An exposed phenylalanine on a β-strand lies at the centre of this site on the molybdopterin synthase sulfur carrier subunit from Planctomycetota. The binder is a nanobody. All structures and binding effects here are inferred by computation, not measured.

Target: MSVSVLLFARASDLAGTSSTELEFDENPTVAEFKLALTQQFPQLEVLSKQLLVAVNNNYVQDGDAIPDNAEVACFPPVSGG

Starting nanobody: QVQLQESGGGLVQPGGSLRLSCAASGFTFIDLYDSWVRQAPGKGLEVVSDIDVASGIPYYADSVRGRFTISRDNAKNTLYLQMNSLKPEDTAVYYCAKLVPDSSGYYQYYRGPGTQVTVSS

In silico complex, binder last:
Amino acid sequence: MSVSVLLFARASDLAGTSSTELEFDENPTVAEFKLALTQQFPQLEVLSKQLLVAVNNNYVQDGDAIPDNAEVACFPPVSGG
Amino acid sequence: QVQLQESGGGLVQPGGSLRLSCAASGFTFIDLYDSWVRQAPGKGLEVVSDIDVASGIPYYADSVRGRFTISRDNAKNTLYLQMNSLKPEDTAVYYCAKLVPDSSGYYQYYRGPGTQVTVSS
Repeated sequence: MSVSVLLFARASDLAGTSSTELEFDENPTVAEFKLALTQQFPQLEVLSKQLLVAVNNNYVQDGDAIPDNAEVACFPPVSGG
Repeated sequence: QVQLQESGGGLVQPGGSLRLSCAASGFTFIDLYDSWVRQAPGKGLEVVSDIDVASGIPYYADSVRGRFTISRDNAKNTLYLQMNSLKPEDTAVYYCAKLVPDSSGYYQYYRGPGTQVTVSS
């Protein structure tokens, strides 16, 4: 199954792209997704703990499963002014 | 109820310009990030530009850097995208998107219905 990934703001700059797809044998958890994402884009490791993850417009936690054909949005932590 | 509405799309010749607007209503909390996301025919979604609302720092995809400018009118809570030097490859549905805190302390990602931009000679 594949997961479509949108990378926002500094996450896109670090990865060198604003979108990608990750392939999994079965539905990953958010934690498994984050590991695969940082394996594909090691430069995202600087954000890894702080990466904000939303699945189909809803915030999710590391133990939640990502459904088939999900849109996953990843945001860096907010910066102060 | 939370609503996003894009406007300003249309048909334009290569080299032309368009200005997209996104009106937002029903939000209780201030955005963390505002974004423009596009989907070209037969392709997936692409984040075109973002702005960190607190700092005002913009981000651009390489494909549009130097040609597109993101901005906000904070008083009206309106997001803009100025698109110059348009190319046929910019043809897409353009969506505004917002990352906003909710009352439970988590974040919500909202995306509007989109506006069509067609760049064709």

Numbering runs sequentially along each chain, without an antibody scheme. Substitutions are always in the binder, and each candidate is built on and compared with the current lead, initially the starting nanobody.

## Candidate 1

Binder Asp52 hydrogen-bonds to target Ser79, Leu99 rests on target Phe75, and Gln108 grazes target Asn57 and Asn58. What do D52F, L99D and Q108W do?

Prediction: The candidate comes out far behind, with no reliable pose. Placing a charge against Phe75 may contribute, though the substitutions cannot be separated.

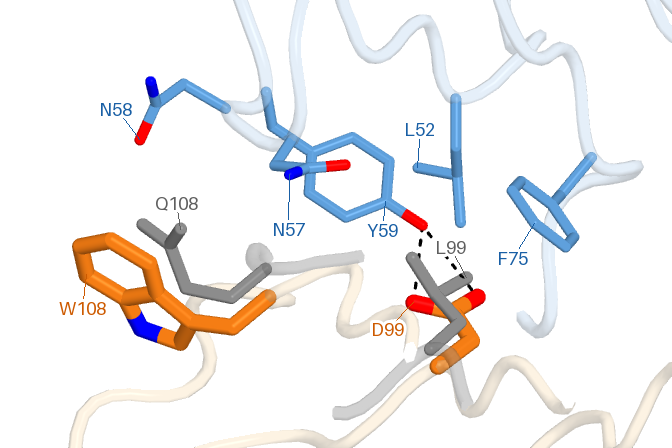
L99D and Q108W near target Asn57, Asn58 and Phe75, with old side chains gray, new ones orange and target residues blue. Dashes in these pictures mark polar contacts in a single prediction; the discussion ignores those that don't recur across predictions.

## Candidate 2

In CDR3, Tyr106 touches target Tyr59 and hydrogen-bonds to target Gln61. What follows from Y106F?

Prediction: Predicted affinity is essentially unchanged, and the lead stays. Phe106 packs against both residues, suggesting that the hydroxyl is dispensable.

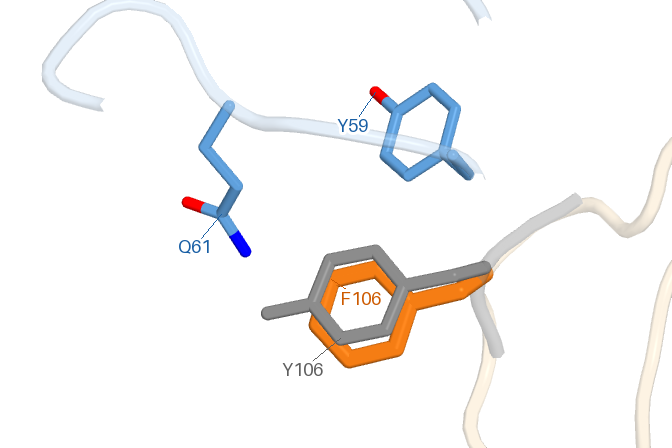
Y106F beside target Tyr59 and Gln61.

## Candidate 3

Binder Asp52 bonds to target Ser79, binder Tyr59 touches target Ala9 and Asp13, and binder Tyr109 meets target Phe8, Asn57 and Phe75. How do D52W, Y59K and Y109W fare?

Prediction: The combination is predicted to destabilize the complex. No dependable pose emerges, so crowding by the tryptophans is only a guess.

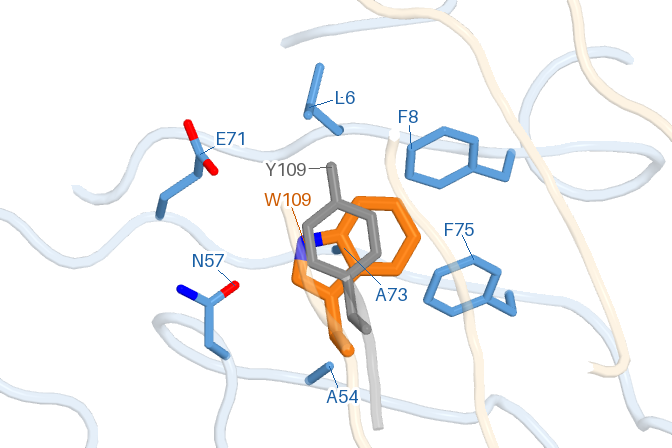
Y109W near target Phe8, Asn57 and Phe75.

## Candidate 4

Asp52 in CDR2 bonds to target Ser79, while Tyr107 in CDR3 leans on target Leu52. What happens with D52E and Y107P?

Prediction: Predicted affinity increases, making this the current lead. The longer Glu52 keeps the hydrogen bonds and adds packing against Ser79, while Pro107 meets target Tyr59. Proline may steady the loop, but this candidate isolates neither substitution.

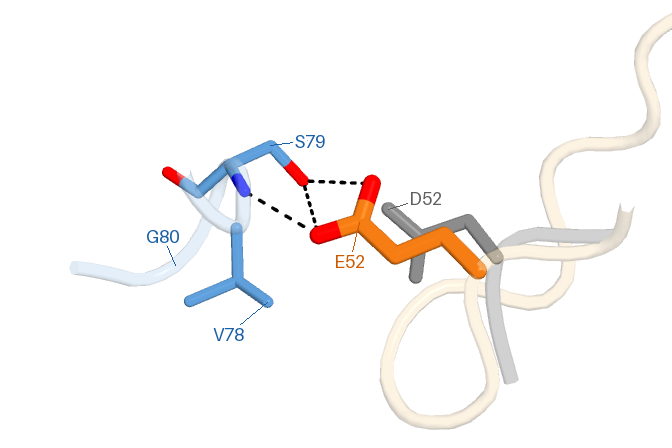
D52E beside target Val78, Ser79 and Gly80.

## Candidate 5

Binder Glu52 now bonds to and packs against target Ser79. What does E52V do?

Prediction: The two designs come out about level, and Glu52 stays. Valine makes no lasting target contact, so the Ser79 bonds probably contribute little.

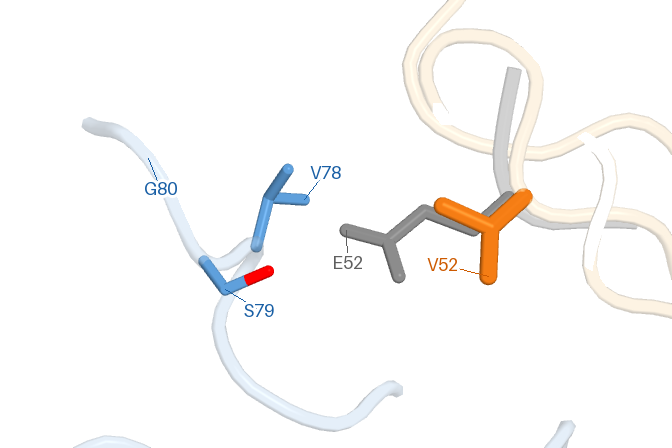
E52V beside target Val78, Ser79 and Gly80.

## Candidate 6

Tyr109 in CDR3 lies against target Phe8, Asn57, Ala73 and Phe75. How does Y109L fare?

Prediction: This substitution is predicted to stabilize the complex and is carried forward. Leu109 touches Asn57 and Phe75 and forms a backbone hydrogen bond with Asn57, while binder Gln108 bonds to the backbone of target Tyr59. A smaller hydrophobic side chain may let the loop settle more comfortably.

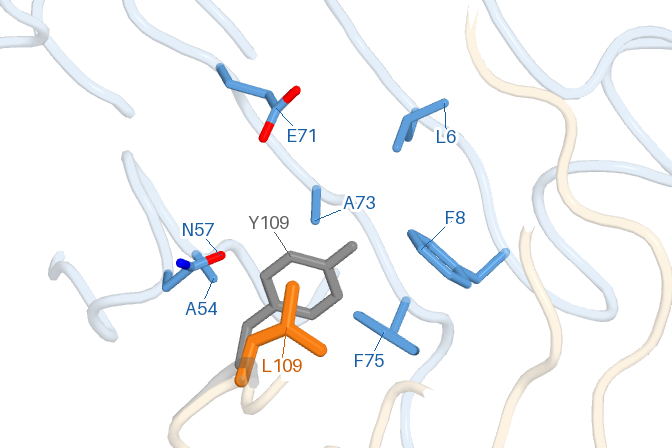
Y109L among target Phe8, Asn57, Ala73 and Phe75.

## Candidate 7

Binder Pro107 touches target Tyr59, and Leu109 touches target Asn57 and Phe75. What comes of P107Y with L109F?

Prediction: Predicted affinity decreases. Tyr107 adds target Leu52, and Phe109 adds target Phe8 and Ala73, but the backbone bonds to Asn57 and Tyr59 disappear. Either ring might disturb how the loop sits.

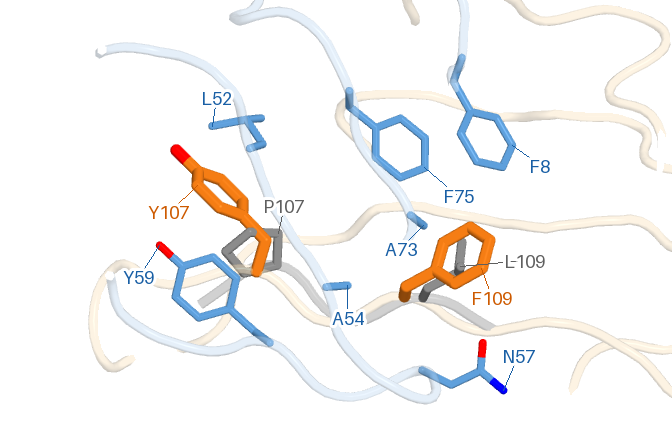
L109F and P107Y near target Phe8, Leu52, Tyr59 and Phe75.

## Candidate 8

Tyr33 in CDR1 contacts target Ala9, Phe75 and Pro76 and hydrogen-bonds to the Pro76 and Pro77 backbone. Binder Pro107 touches target Tyr59. What do Y33F and P107Y do?

Prediction: The pair comes out behind. Phe33 keeps the packing and adds target Val78 but loses the hydrogen bonds. Tyr107 reaches target Leu52 and forms a backbone bond with Tyr59. Losing either the hydroxyl or the proline could be responsible.

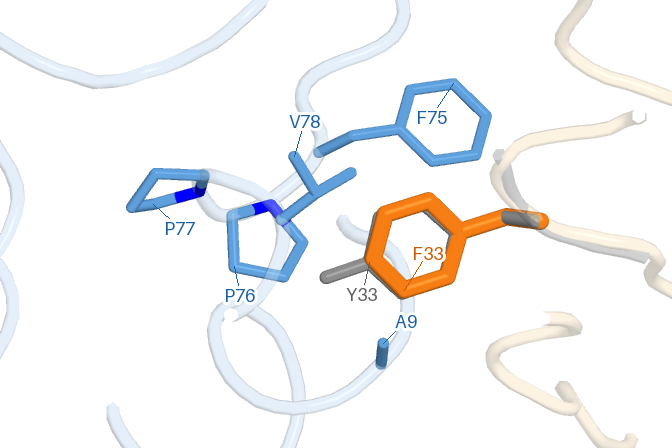
Y33F beside target Ala9, Phe75, Pro76 and Pro77.

## Candidate 9

In CDR1, Leu32 touches target Val78 and Ser35 abuts target Phe8. How do L32S and S35H fare?

Prediction: Predicted affinity decreases sharply, and the binder finds no convincing placement. Histidine may crowd Phe8, while serine may give up hydrophobic contact with Val78.

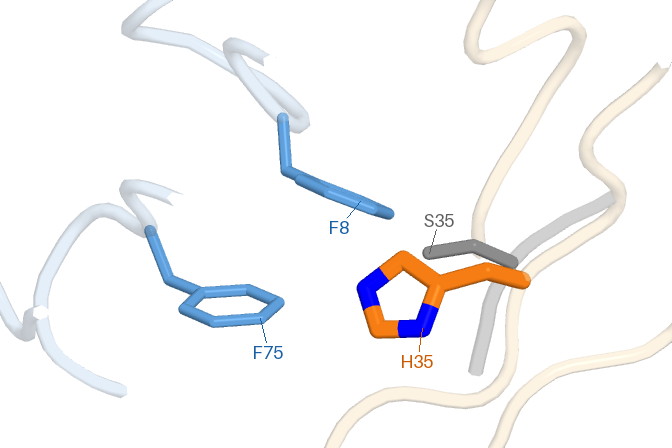
S35H near target Phe8 and Phe75.

## Candidate 10

Asp50 in CDR2 touches target Phe8 and Ala9 and hydrogen-bonds to the Ala9 backbone. What follows from D50V?

Prediction: Valine is predicted to destabilize the complex. It keeps the packing but cannot accept the hydrogen bond, and binder Val47 loses its backbone bond to target Ser18. This spot appears to need a polar partner.

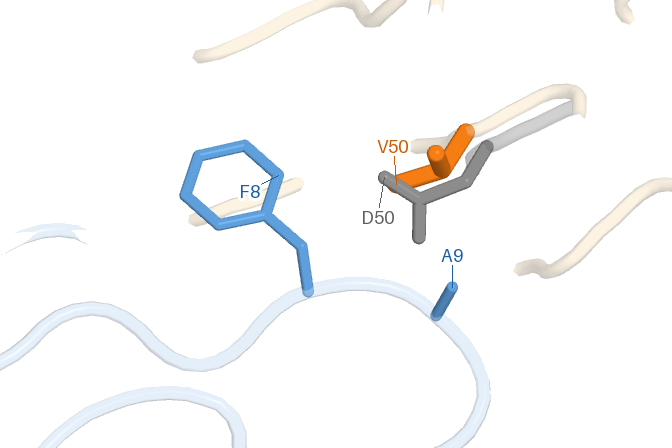
D50V beside target Phe8 and Ala9.

## Candidate 11

Ser104 in CDR3 has no persistent target contact. What does S104G do?

Prediction: Computed affinity holds about steady, and the lead stays. Glycine is also out of contact. Binder Gln108 loses its bond to target Tyr59, suggesting that this bond matters little.

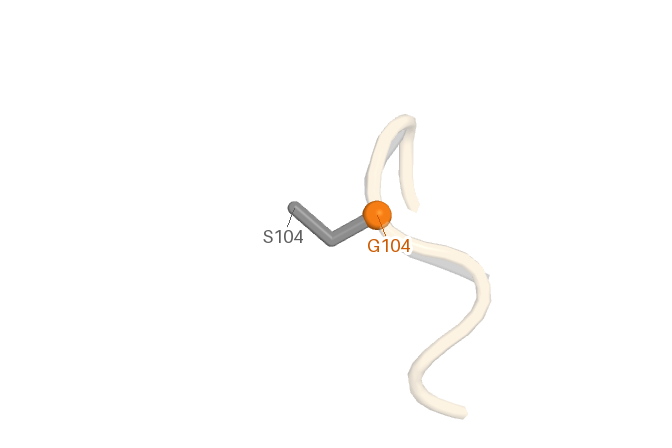
S104G, with no target residue near enough to draw.

## Candidate 12

Binder Pro107 rests against target Tyr59. What happens with P107Y alone?

Prediction: Tyrosine comes out behind in the prediction. It contacts target Leu52 instead, and binder Gln108 and Leu109 lose their bonds to the target backbone. Proline probably supports a loop shape that fits better, and its loss could account for candidates 7 and 8.

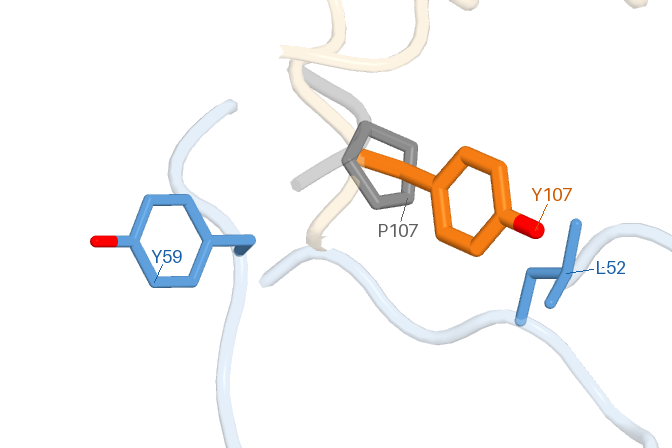
P107Y near target Leu52 and Tyr59.

## Candidate 13

Binder Tyr33 engages target Ala9 and Phe75 through Pro77, while binder Tyr59 touches target Ala9 and Arg10. How do Y33K and Y59V fare?

Prediction: Together they are predicted to destabilize the complex severely, leaving no trustworthy pose. Removing both rings around Ala9 plausibly costs packing, though their individual shares are unknown.

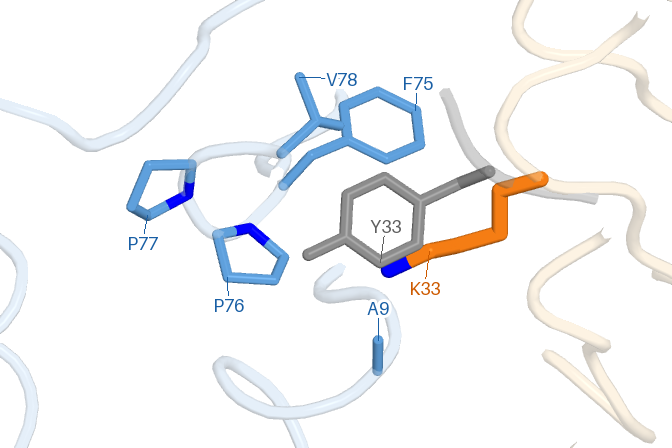
Y33K near target Ala9, Phe75, Pro76 and Pro77.

## Candidate 14

Binder Asp50 bonds to target Ala9, Leu99 touches target Phe75, and Leu109 meets target Asn57 and Phe75. What do D50V, L99W and L109H do?

Prediction: This candidate falls far behind and has no reliable placement. D50V is unfavorable alone, and extra bulk and polarity beside Phe75 may compound the loss.

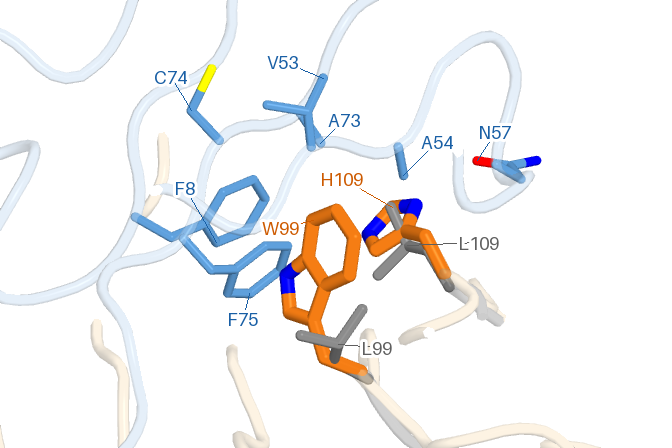
L109H and L99W laid onto the earlier design's pose, near target Phe8, Asn57 and Phe75.

## Candidate 15

Ala54 in CDR2 and Pro101 and Ser104 in CDR3 all lack lasting target contacts. What comes of A54G, P101I and S104G?

Prediction: Predicted affinity increases, and all three enter the current lead. Ile101 reaches target Leu52, while the glycines remain out of contact. Binder Leu32 gains target Phe75 and Leu99 gains target Phe8, although the backbone bonds to target Asn57 and Tyr59 are lost. Added hydrophobic packing may explain the gain, but no single substitution can be credited.

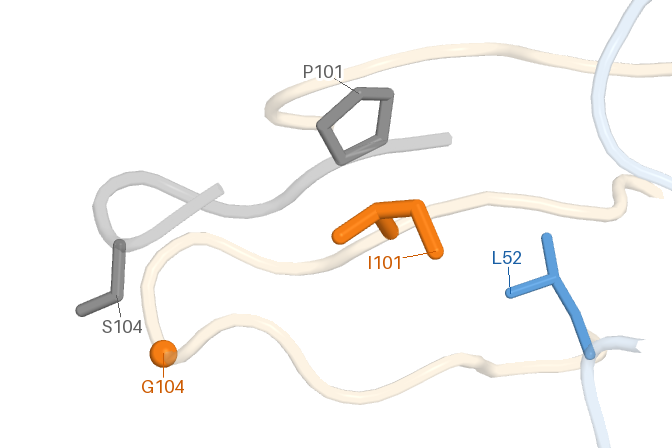
P101I and S104G with target Leu52.

## Candidate 16

Binder Ile57 grazes target Ser79, Tyr106 covers target Tyr59, Val60 and Gln61, and Pro107 now nestles against target Leu52, Val53, Ala54 and Phe75. How do I57R, Y106V and P107Y fare?

Prediction: Predicted affinity decreases steeply. Arg57 and Val106 make no steady contact, Tyr107 touches only target Leu52 and Tyr59, and binder Tyr33 loses its bond to target Pro76. Lost CDR3 packing is a likely contributor.

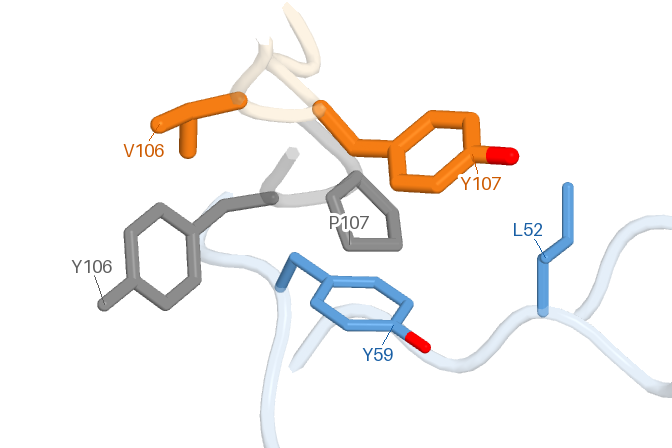
P107Y and Y106V near target Leu52 and Tyr59, with the old binder laid onto the new pose.

## What this target wants

The best design is candidate 15, carrying D52E, A54G, P101I, S104G, Y107P and Y109L. It comes out far ahead of the start in the prediction, with moderate confidence in its modelled interface.

Final nanobody: QVQLQESGGGLVQPGGSLRLSCAASGFTFIDLYDSWVRQAPGKGLEVVSDIEVGSGIPYYADSVRGRFTISRDNAKNTLYLQMNSLKPEDTAVYYCAKLVIDSGGYPQLYRGPGTQVTVSS

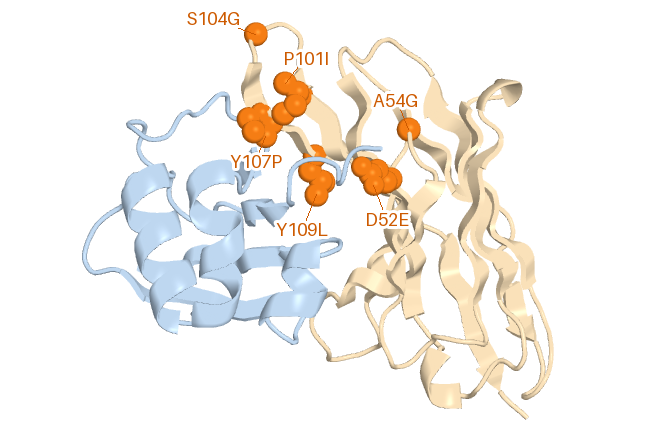
The final complex, with the target pale blue, the binder pale orange and side chains that differ from the start as orange spheres.

The predictions favor compact hydrophobic side chains around target Phe8 and Phe75. The clearest evidence supports binder Leu109 and Pro107, each preferred over tyrosine. Binder Leu32, Ser35, Leu99 and framework Val37 and Val47 complete this patch, and Ile101 extends it to target Leu52, though their separate contributions are untested.

Around target Ala9, the predictions favor a hydrogen-bond acceptor at binder position 50 and, less certainly, aromatic rings at binder positions 33 and 59. Binder position 106 accepts tyrosine or phenylalanine, and position 52 accepts glutamate or valine.

The substitutions to avoid are tyrosine at 107 or 109 and valine at 50. Combined substitutions also caution against bulk at 35, and against charge or a large ring at 99.